# Mutating a nanobody against a DUF1828 domain-containing protein

The site on this DUF1828 domain-containing protein posed a problem of mixed chemistry: its many carboxylates, costly to strip of water, lay among nonpolar side chains. All structures and binding outcomes here were computed, and none was tested experimentally.

Target sequence: MNFSKATITGMNGKQFTEYLTPFKDDVGDNVTFVYDTDIKAYTDDAYCMFELTNAGISDDYQHRIMQKVADKYGCKFSDDELLSNESTALLQAMLAVYAWIKLKEME

Starting nanobody: QVQLQESGGGLVQPGGSLRLSCAASGSLFSYRPNGWYRQPPGKQREWVATIFLSGRPVYADSVKGRFAISRDNAKNTVYLQMNDLKPEDTAVYYCNAKSYYDDSWGQGTQVTVSS

Predicted starting complex, target first:
């Protein structure tokens, strides 16, 4: 399955490739991730940390969750971002965070 | 610590538009995501919009299609363009810049949508 993609321009004119997936995040929006051509890696652009914050999870707990998820799926967690050279690994990690948030909300 | 200053609020009729600005006293590069929040009279503060490092915006359902967040990196300024304003958009609007060690908020700017 090929994801839709587009070039986007971010901070300091830095260019990214954004990938649109058919998967849904916690609030029902399509999950997207980006490729950063400078570091040559896929990243969630700190979106998972944003979702954890909106779910009311403390900063320390957010970082512990993100590090555990990164370790489990072979991603790197750095500067509040998930990073991977493998887009499928990144996407699996992101979906795991969203699933955890949904289960937490059902408690 | 970055300091934030909101501006651009005011009184506007329903269907009108306003552009809010959030000027930072220093670089926003290490503060992300940048966002706008609002506090309606007598209610809790609620999230409105966020812009990420890549420039990707996300919006609360209540404002999708009407509001647009943007950032001017050279001016260290985040904007919120608000179109088709409704009475329920009446609130004090706050901008936010967040890092691991710091969560900076402005003082707020009042937006009133009334006939």
């Amino acid at each position: 399955m090929n994801f839709s993609k587009a070039t986007i321009t971010g901070m300091n004119g830095k260019q990214f490739t954004e990938y649109l997936t058919p998967f849904k995040d916690d609030v029902g929006d399509n999950v997207t991730f980006v490729y950063d051509t400078d570091i040559k890696a896929y990243t969630d652009d700190a979106y998972c940390m944003f979702e954890l914050t909106n779910a009311g999870i403390s900063d320390d707990y957010q970082h512990r969750i993100m590090q555990k998820v990164a370790d489990k799926y072979g991603c790197k967690f750095s500067d509040d971002e998930l990073l991977s050279n493998e887009s499928t690994a990144l996407l699996q990690a992101m979906l795991a965070v969203y699933a955890w948030i949904k289960l937490k909300e059902m408690e | 610590q970055v300091q934030l200053q909101e501006s651009g609020g005011g009184l506007v009729q329903p269907g009108g538009s306003l552009r809010l600005s959030c000027a930072a006293s220093g670089s926003l590069f290490s503060y992300r995501p940048n966002g706008w929040y609002r506090q309606p009279p007598g209610k809790q503060r609620e999230w409105v919009a966020t812009i990420f490092l890549s420039g990707r915006p996300v919006y609360a359902d209540s404002v999708k299609g009407r509001f647009a967040i943007s950032r001017d990196n050279a001016k260290n300024t985040v904007y919120l363009q608000m179109n088709d304003l409704k009475p329920e958009d009446t609130a004090v609007y706050y901008c936010n810049a967040k890092s691991y060690y710091d969560d900076s908020w402005g003082q707020g700017t009042q937006v009133t949508v009334s006939s």

Both chains were numbered sequentially, without an antibody numbering scheme. Each candidate carried binder mutations made on the template, the best design so far, and was compared with it. The starting nanobody had no reliably modeled binding position.

## Candidate 1

Predicted affinity rose sharply following S54→T/V58→K in CDR2, and this became the template. A defined complex emerged, with binder T54 lying against target F16 and hydrogen-bonding to D45. Binder K58 formed salt bridges with target D25 and D29 and rested on F50. Both residues offered a polar group plus nonpolar carbon, plausibly suiting this mixed surface, though their contributions were not separated.

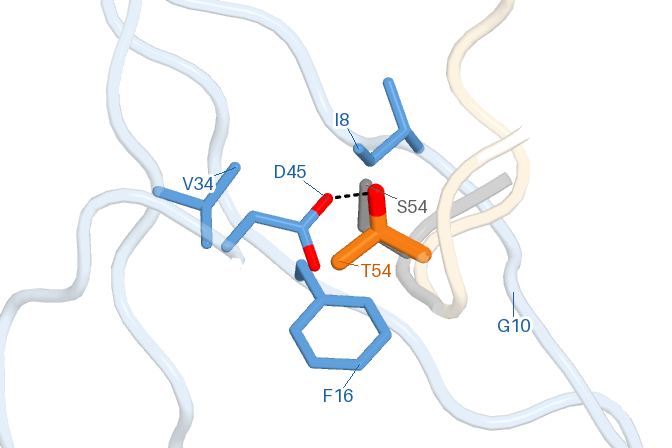
S54→T, with the old side chain in gray, the new one in orange, and target residues including F16 and D45 in blue. The close-ups each come from a single predicted structure, whose polar contacts are dashed; a bond that most other predictions lack is treated as absent in the text.

## Candidate 2

With R56→V/S99→K, the predicted hold loosened drastically, and the binder could no longer be placed reliably. In CDR2, R56 had paired with target E18 and D45, hydrogen-bonded to T32 and lain against I8 and V34. Valine could supply none of that polar bonding, the likelier problem, since binder S99 in CDR3 had only grazed the target.

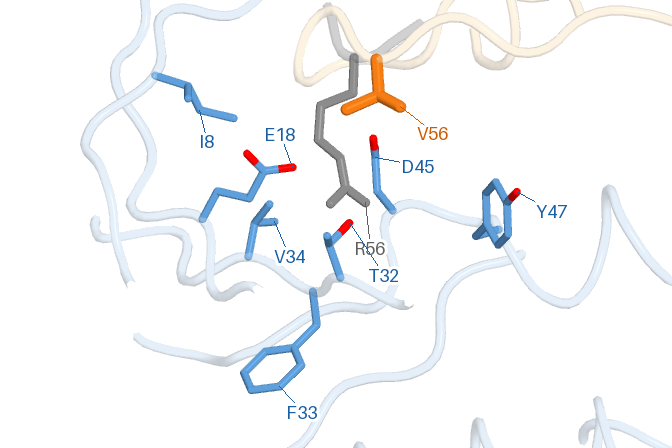
R56→V beside target I8, E18, T32, V34 and D45.

## Candidate 3

When P33→F was modeled in CDR1, the complex was greatly stabilized, giving a new template. Proline had contacted target F50, whereas phenylalanine covered both M49 and F50, probably burying more nonpolar surface. Binder R32 and Y100 also gained hydrogen bonds to target D79 and D80, respectively.

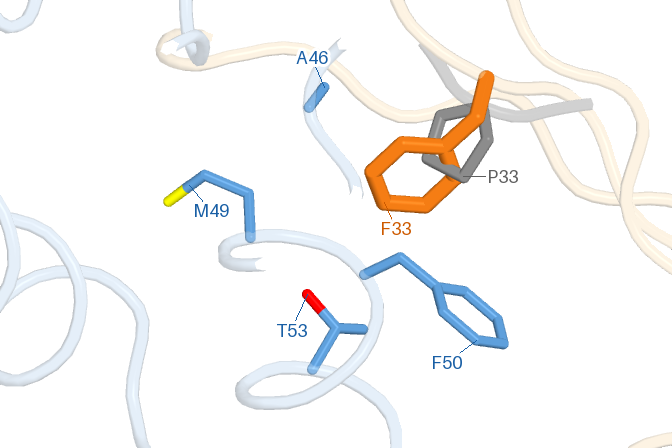
P33→F beside target M49 and F50.

## Candidate 4

R32→G/T50→D greatly weakened predicted binding. In CDR1, glycine gave up arginine's salt bridges to target D79 and E81, making only a backbone hydrogen bond to D80. Binder D50 in CDR2 still met target F50, but placed a charge against a nonpolar ring. Either mutation could have been responsible.

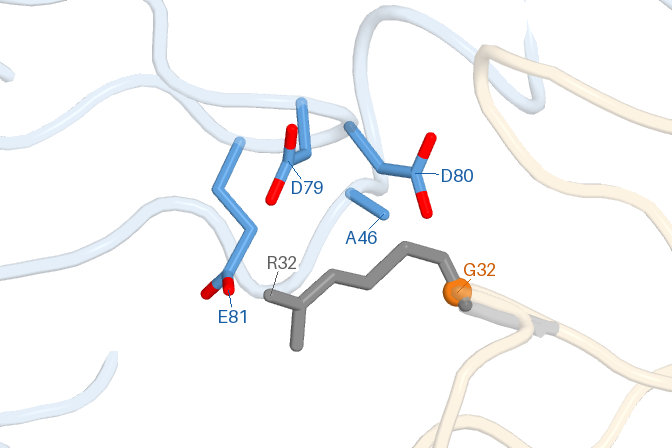
R32→G beside target A46, D79, D80 and E81.

## Candidate 5

Predicted affinity fell steeply following R56→I/K58→E. Of binder R56's network, isoleucine kept only the contact with target I8. Binder E58 lost the salt bridges to target D25 and D29 and brought its own negative charge near D29, so repulsion probably compounded the loss.

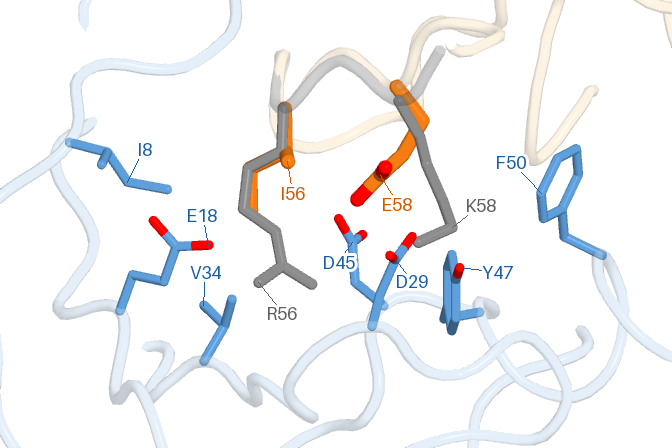
R56→I/K58→E near target I8, E18, D29 and D45.

## Candidate 6

With F33→R/Y100→W, the modeled hold loosened greatly. The binder shifted, and its R33 paired with target D80 instead of covering M49 and F50. In CDR3, W100 met target I39 and D79, losing tyrosine's backbone hydrogen bonds to H63 and D80. The new salt bridge apparently could not make up for the disrupted fit.

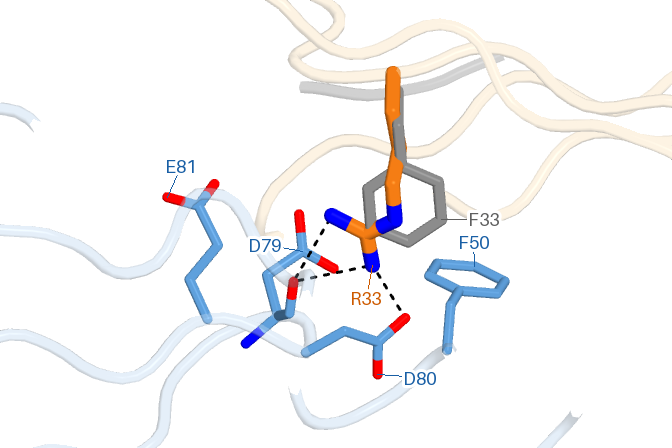
F33→R near target F50, D79 and D80, with the old binder laid onto the new pose.

## Candidate 7

When F52→M/R56→S was modeled in CDR2, the complex was strongly destabilized. Methionine kept most of phenylalanine's contacts, including target Y47 and F50. Serine hydrogen-bonded to target E18 but lacked arginine's charge and reach, probably the greater loss. New backbone hydrogen bonds to target G10 and M11 did not compensate.

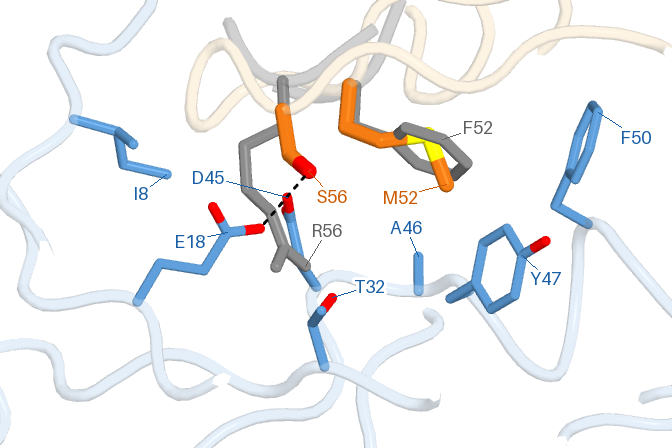
F52→M/R56→S near target E18, D45, Y47 and F50.

## Candidate 8

F33→E/T54→A weakened predicted binding. Binder E33 left target M49 and scarcely reached F50, a poor setting for a carboxylate. Binder A54 lacked threonine's hydroxyl but still met target F16 and bonded to D45 through its backbone, suggesting that position 33 mattered more.

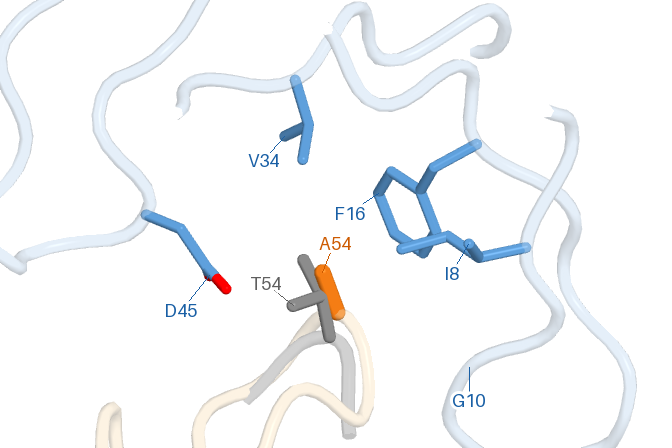
T54→A near target F16, V34 and D45.

## Candidate 9

Predicted affinity decreased following L53→K/R56→I. In CDR2, L53 had only brushed target D45, while lysine gained a salt bridge to E81 and a backbone hydrogen bond to M11. Binder I56 touched target I8 and E18 without arginine's polar bonds. The drop was milder than in candidate 5, perhaps because binder K58 remained or K53 partly compensated.

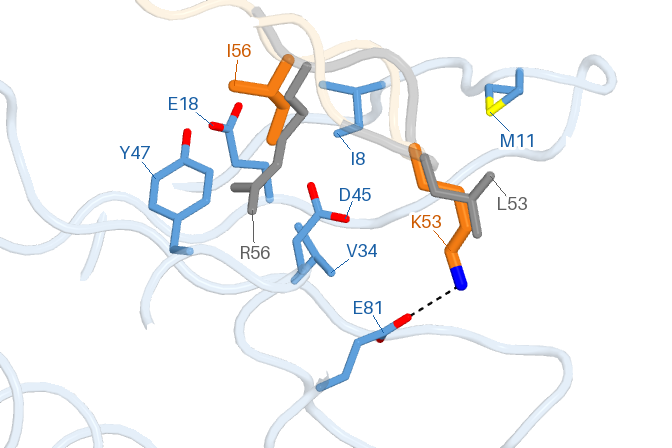
L53→K/R56→I near target M11, E18, D45 and E81.

## Candidate 10

With F33→G/Y59→V, the predicted hold loosened greatly. Neither new residue kept a lasting contact with the target. Binder Y59 in CDR2 had only skimmed target V27, so uncovering M49 and F50 was the likelier cause. Binder Y100 also lost its backbone hydrogen bond to target D80.

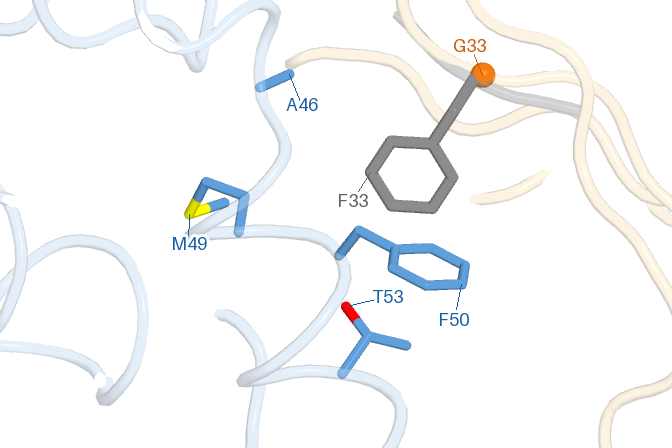
F33→G beside target M49 and F50.

## Candidate 11

When K98→Y/S99→R was modeled in CDR3, the complex was stabilized, and this became the template. Binder Y98 exchanged lysine's salt bridge with target D59 for hydrogen bonds to D59 and Q62, plus contact with M49. Binder R99, like serine, hardly reached target D80. Elsewhere, binder Y101 gained a hydrogen bond to target D60, and binder D103 no longer crowded target D59. The gain probably came from the tyrosine and a better-seated loop, though neither mutation was tried alone.

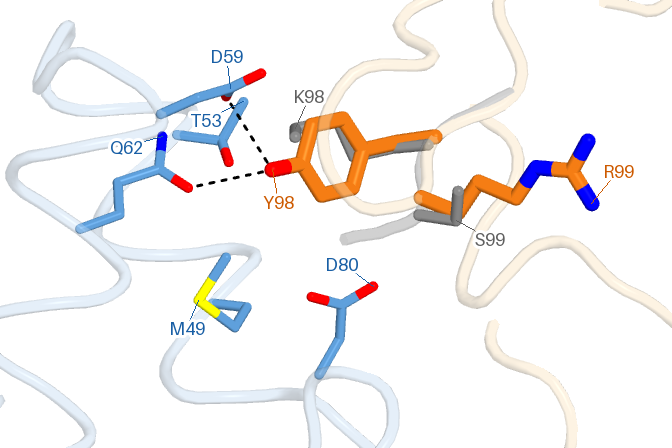
K98→Y/S99→R near target M49, D59, Q62 and D80.

## Candidate 12

R32→S had essentially no effect on predicted binding, so the template stayed. Serine gave up the salt bridge to target E81 and the backbone bond with D79, but hydrogen-bonded to D80. Arginine's charge thus seemed dispensable here, hinting that candidate 4 had suffered from T50→D or from glycine's flexibility.

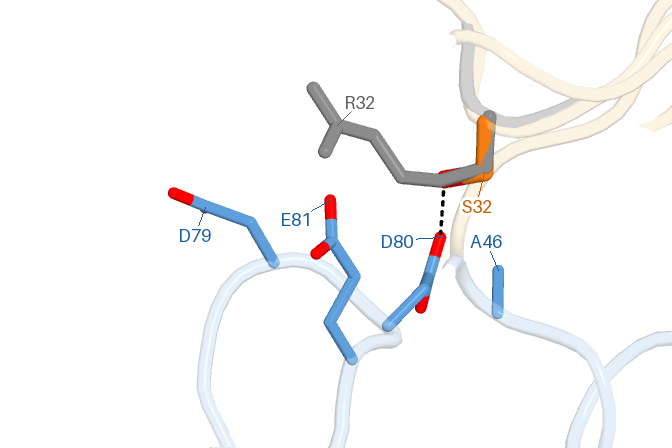
R32→S beside target D79, D80 and E81.

## Candidate 13

Predicted affinity declined following F33→Y/R99→H. Binder Y33 kept target F50 and hydrogen-bonded to T53, but lost M49. Binder H99 bonded to target D79, while Y98 lost its bond to target Q62. The new polar contacts apparently did not repay these losses.

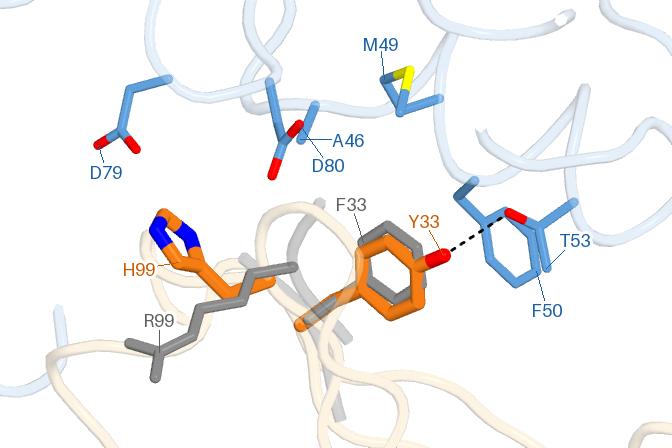
F33→Y/R99→H near target M49, F50, T53 and D79.

## Candidate 14

With R32→S/F52→H, the predicted hold loosened drastically, leaving no dependable binding position. Because R32→S alone had been tolerated, suspicion fell on F52→H, by itself or in combination. Binder F52 had lain against target Y47 and F50, where a smaller, more polar ring probably fitted poorly.

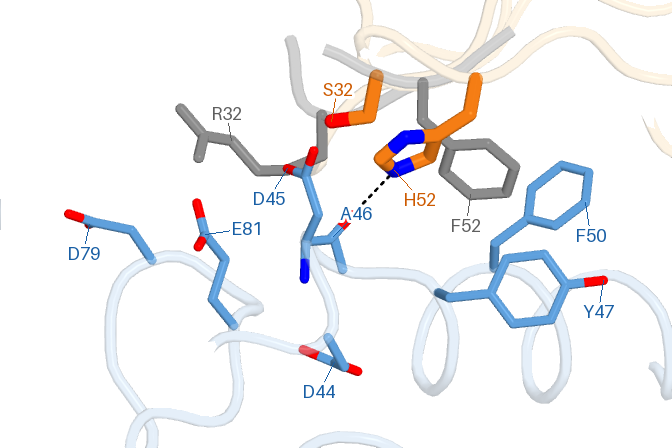
R32→S/F52→H near target Y47, F50, D79 and E81.

## Candidate 15

When F29→W/F33→M was modeled in CDR1, the complex was destabilized. Binder W29 kept target M11 but lost N12, while M33 still covered target M49 and F50. These small contact changes did not clearly explain the decline, though flexible methionine may have fitted less snugly than a ring.

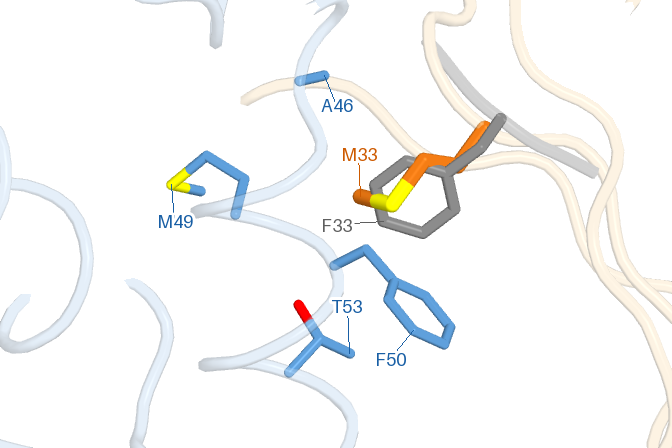
F33→M beside target M49 and F50.

## Candidate 16

L53→G left predicted binding about the same and was not kept. Leucine had rested on target M11, whereas glycine only grazed M11 and D45. Binder Y37 and T54 gained hydrogen bonds to target N54 and D45, respectively, possibly offsetting a modest loss.

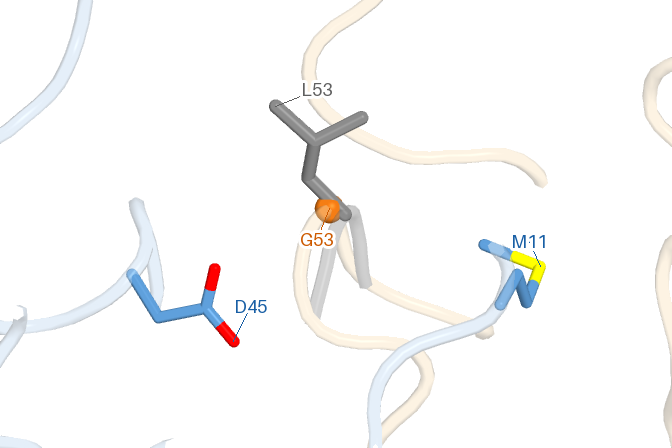
L53→G near target M11 and D45.

## Candidate 17

Predicted affinity was maintained following Y100→G, and the template was retained. Glycine lost tyrosine's contacts with target D59, D60 and H63, yet preserved the backbone hydrogen bond to D80. Binder Y101 picked up target H63, which may explain why the ring was expendable.

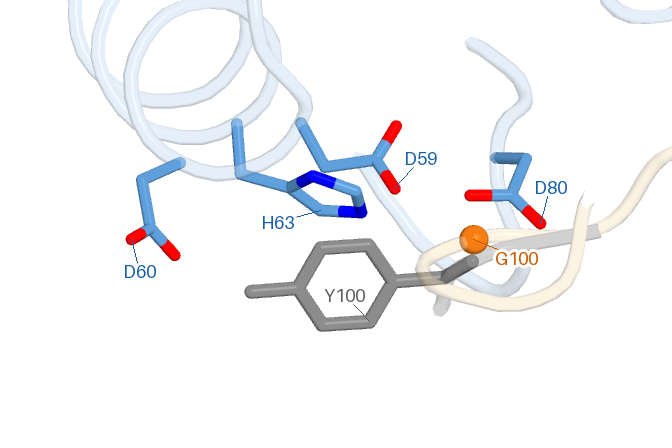
Y100→G near target D59, D60, H63 and D80.

## Candidate 18

With F52→M/L53→W, the predicted hold loosened. Binder M52 still met target Y47 and F50, while W53 traded M11 for hydrogen bonds to D45 and E81. Binder R56 and Y98 lost their bonds to target Y47 and Q62, respectively, suggesting a disturbed fit that could not be assigned to either mutation.

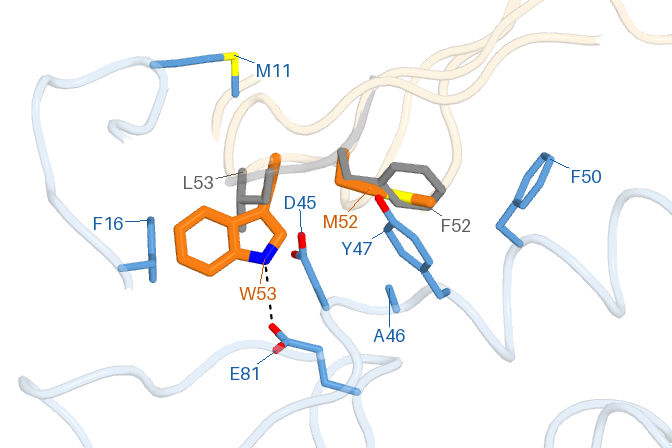
F52→M/L53→W near target M11, D45, Y47, F50 and E81.

## What the predictions favored

Candidate 11 was the best design overall, carrying P33→F/S54→T/V58→K/K98→Y/S99→R. Its interface was modeled with confidence, and its predicted binding far exceeded that of the start.

Final nanobody: QVQLQESGGGLVQPGGSLRLSCAASGSLFSYRFNGWYRQPPGKQREWVATIFLTGRPKYADSVKGRFAISRDNAKNTVYLQMNDLKPEDTAVYYCNAYRYYDDSWGQGTQVTVSS

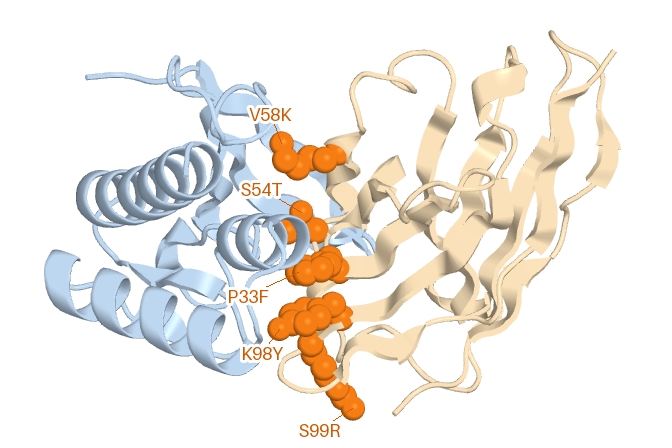
The final complex, with the target in pale blue, the binder in pale orange and side chains that differ from the start as orange spheres.

The predictions favored nonpolar cover for the target's M49, F50 and Y47, chiefly from phenylalanines at binder positions 33 and 52. They also favored long, positive side chains at two acidic spots: binder R56 for target E18 and D45, and binder K58 for target D25 and D29. Binder T54 offered a small polar fit beside target F16 and D45, and Y98 linked target M49 to D59 and Q62. Only P33→F was shown to help on its own, so the other preferences were inferred from paired mutations.

Binder positions 32, 53 and 100 each tolerated a smaller residue, and extra salt bridges did not guarantee a predicted gain. The models argued against removing R56, putting acids at binder positions 33, 50 or 58, and making the rings at 33 and 52 smaller or more polar.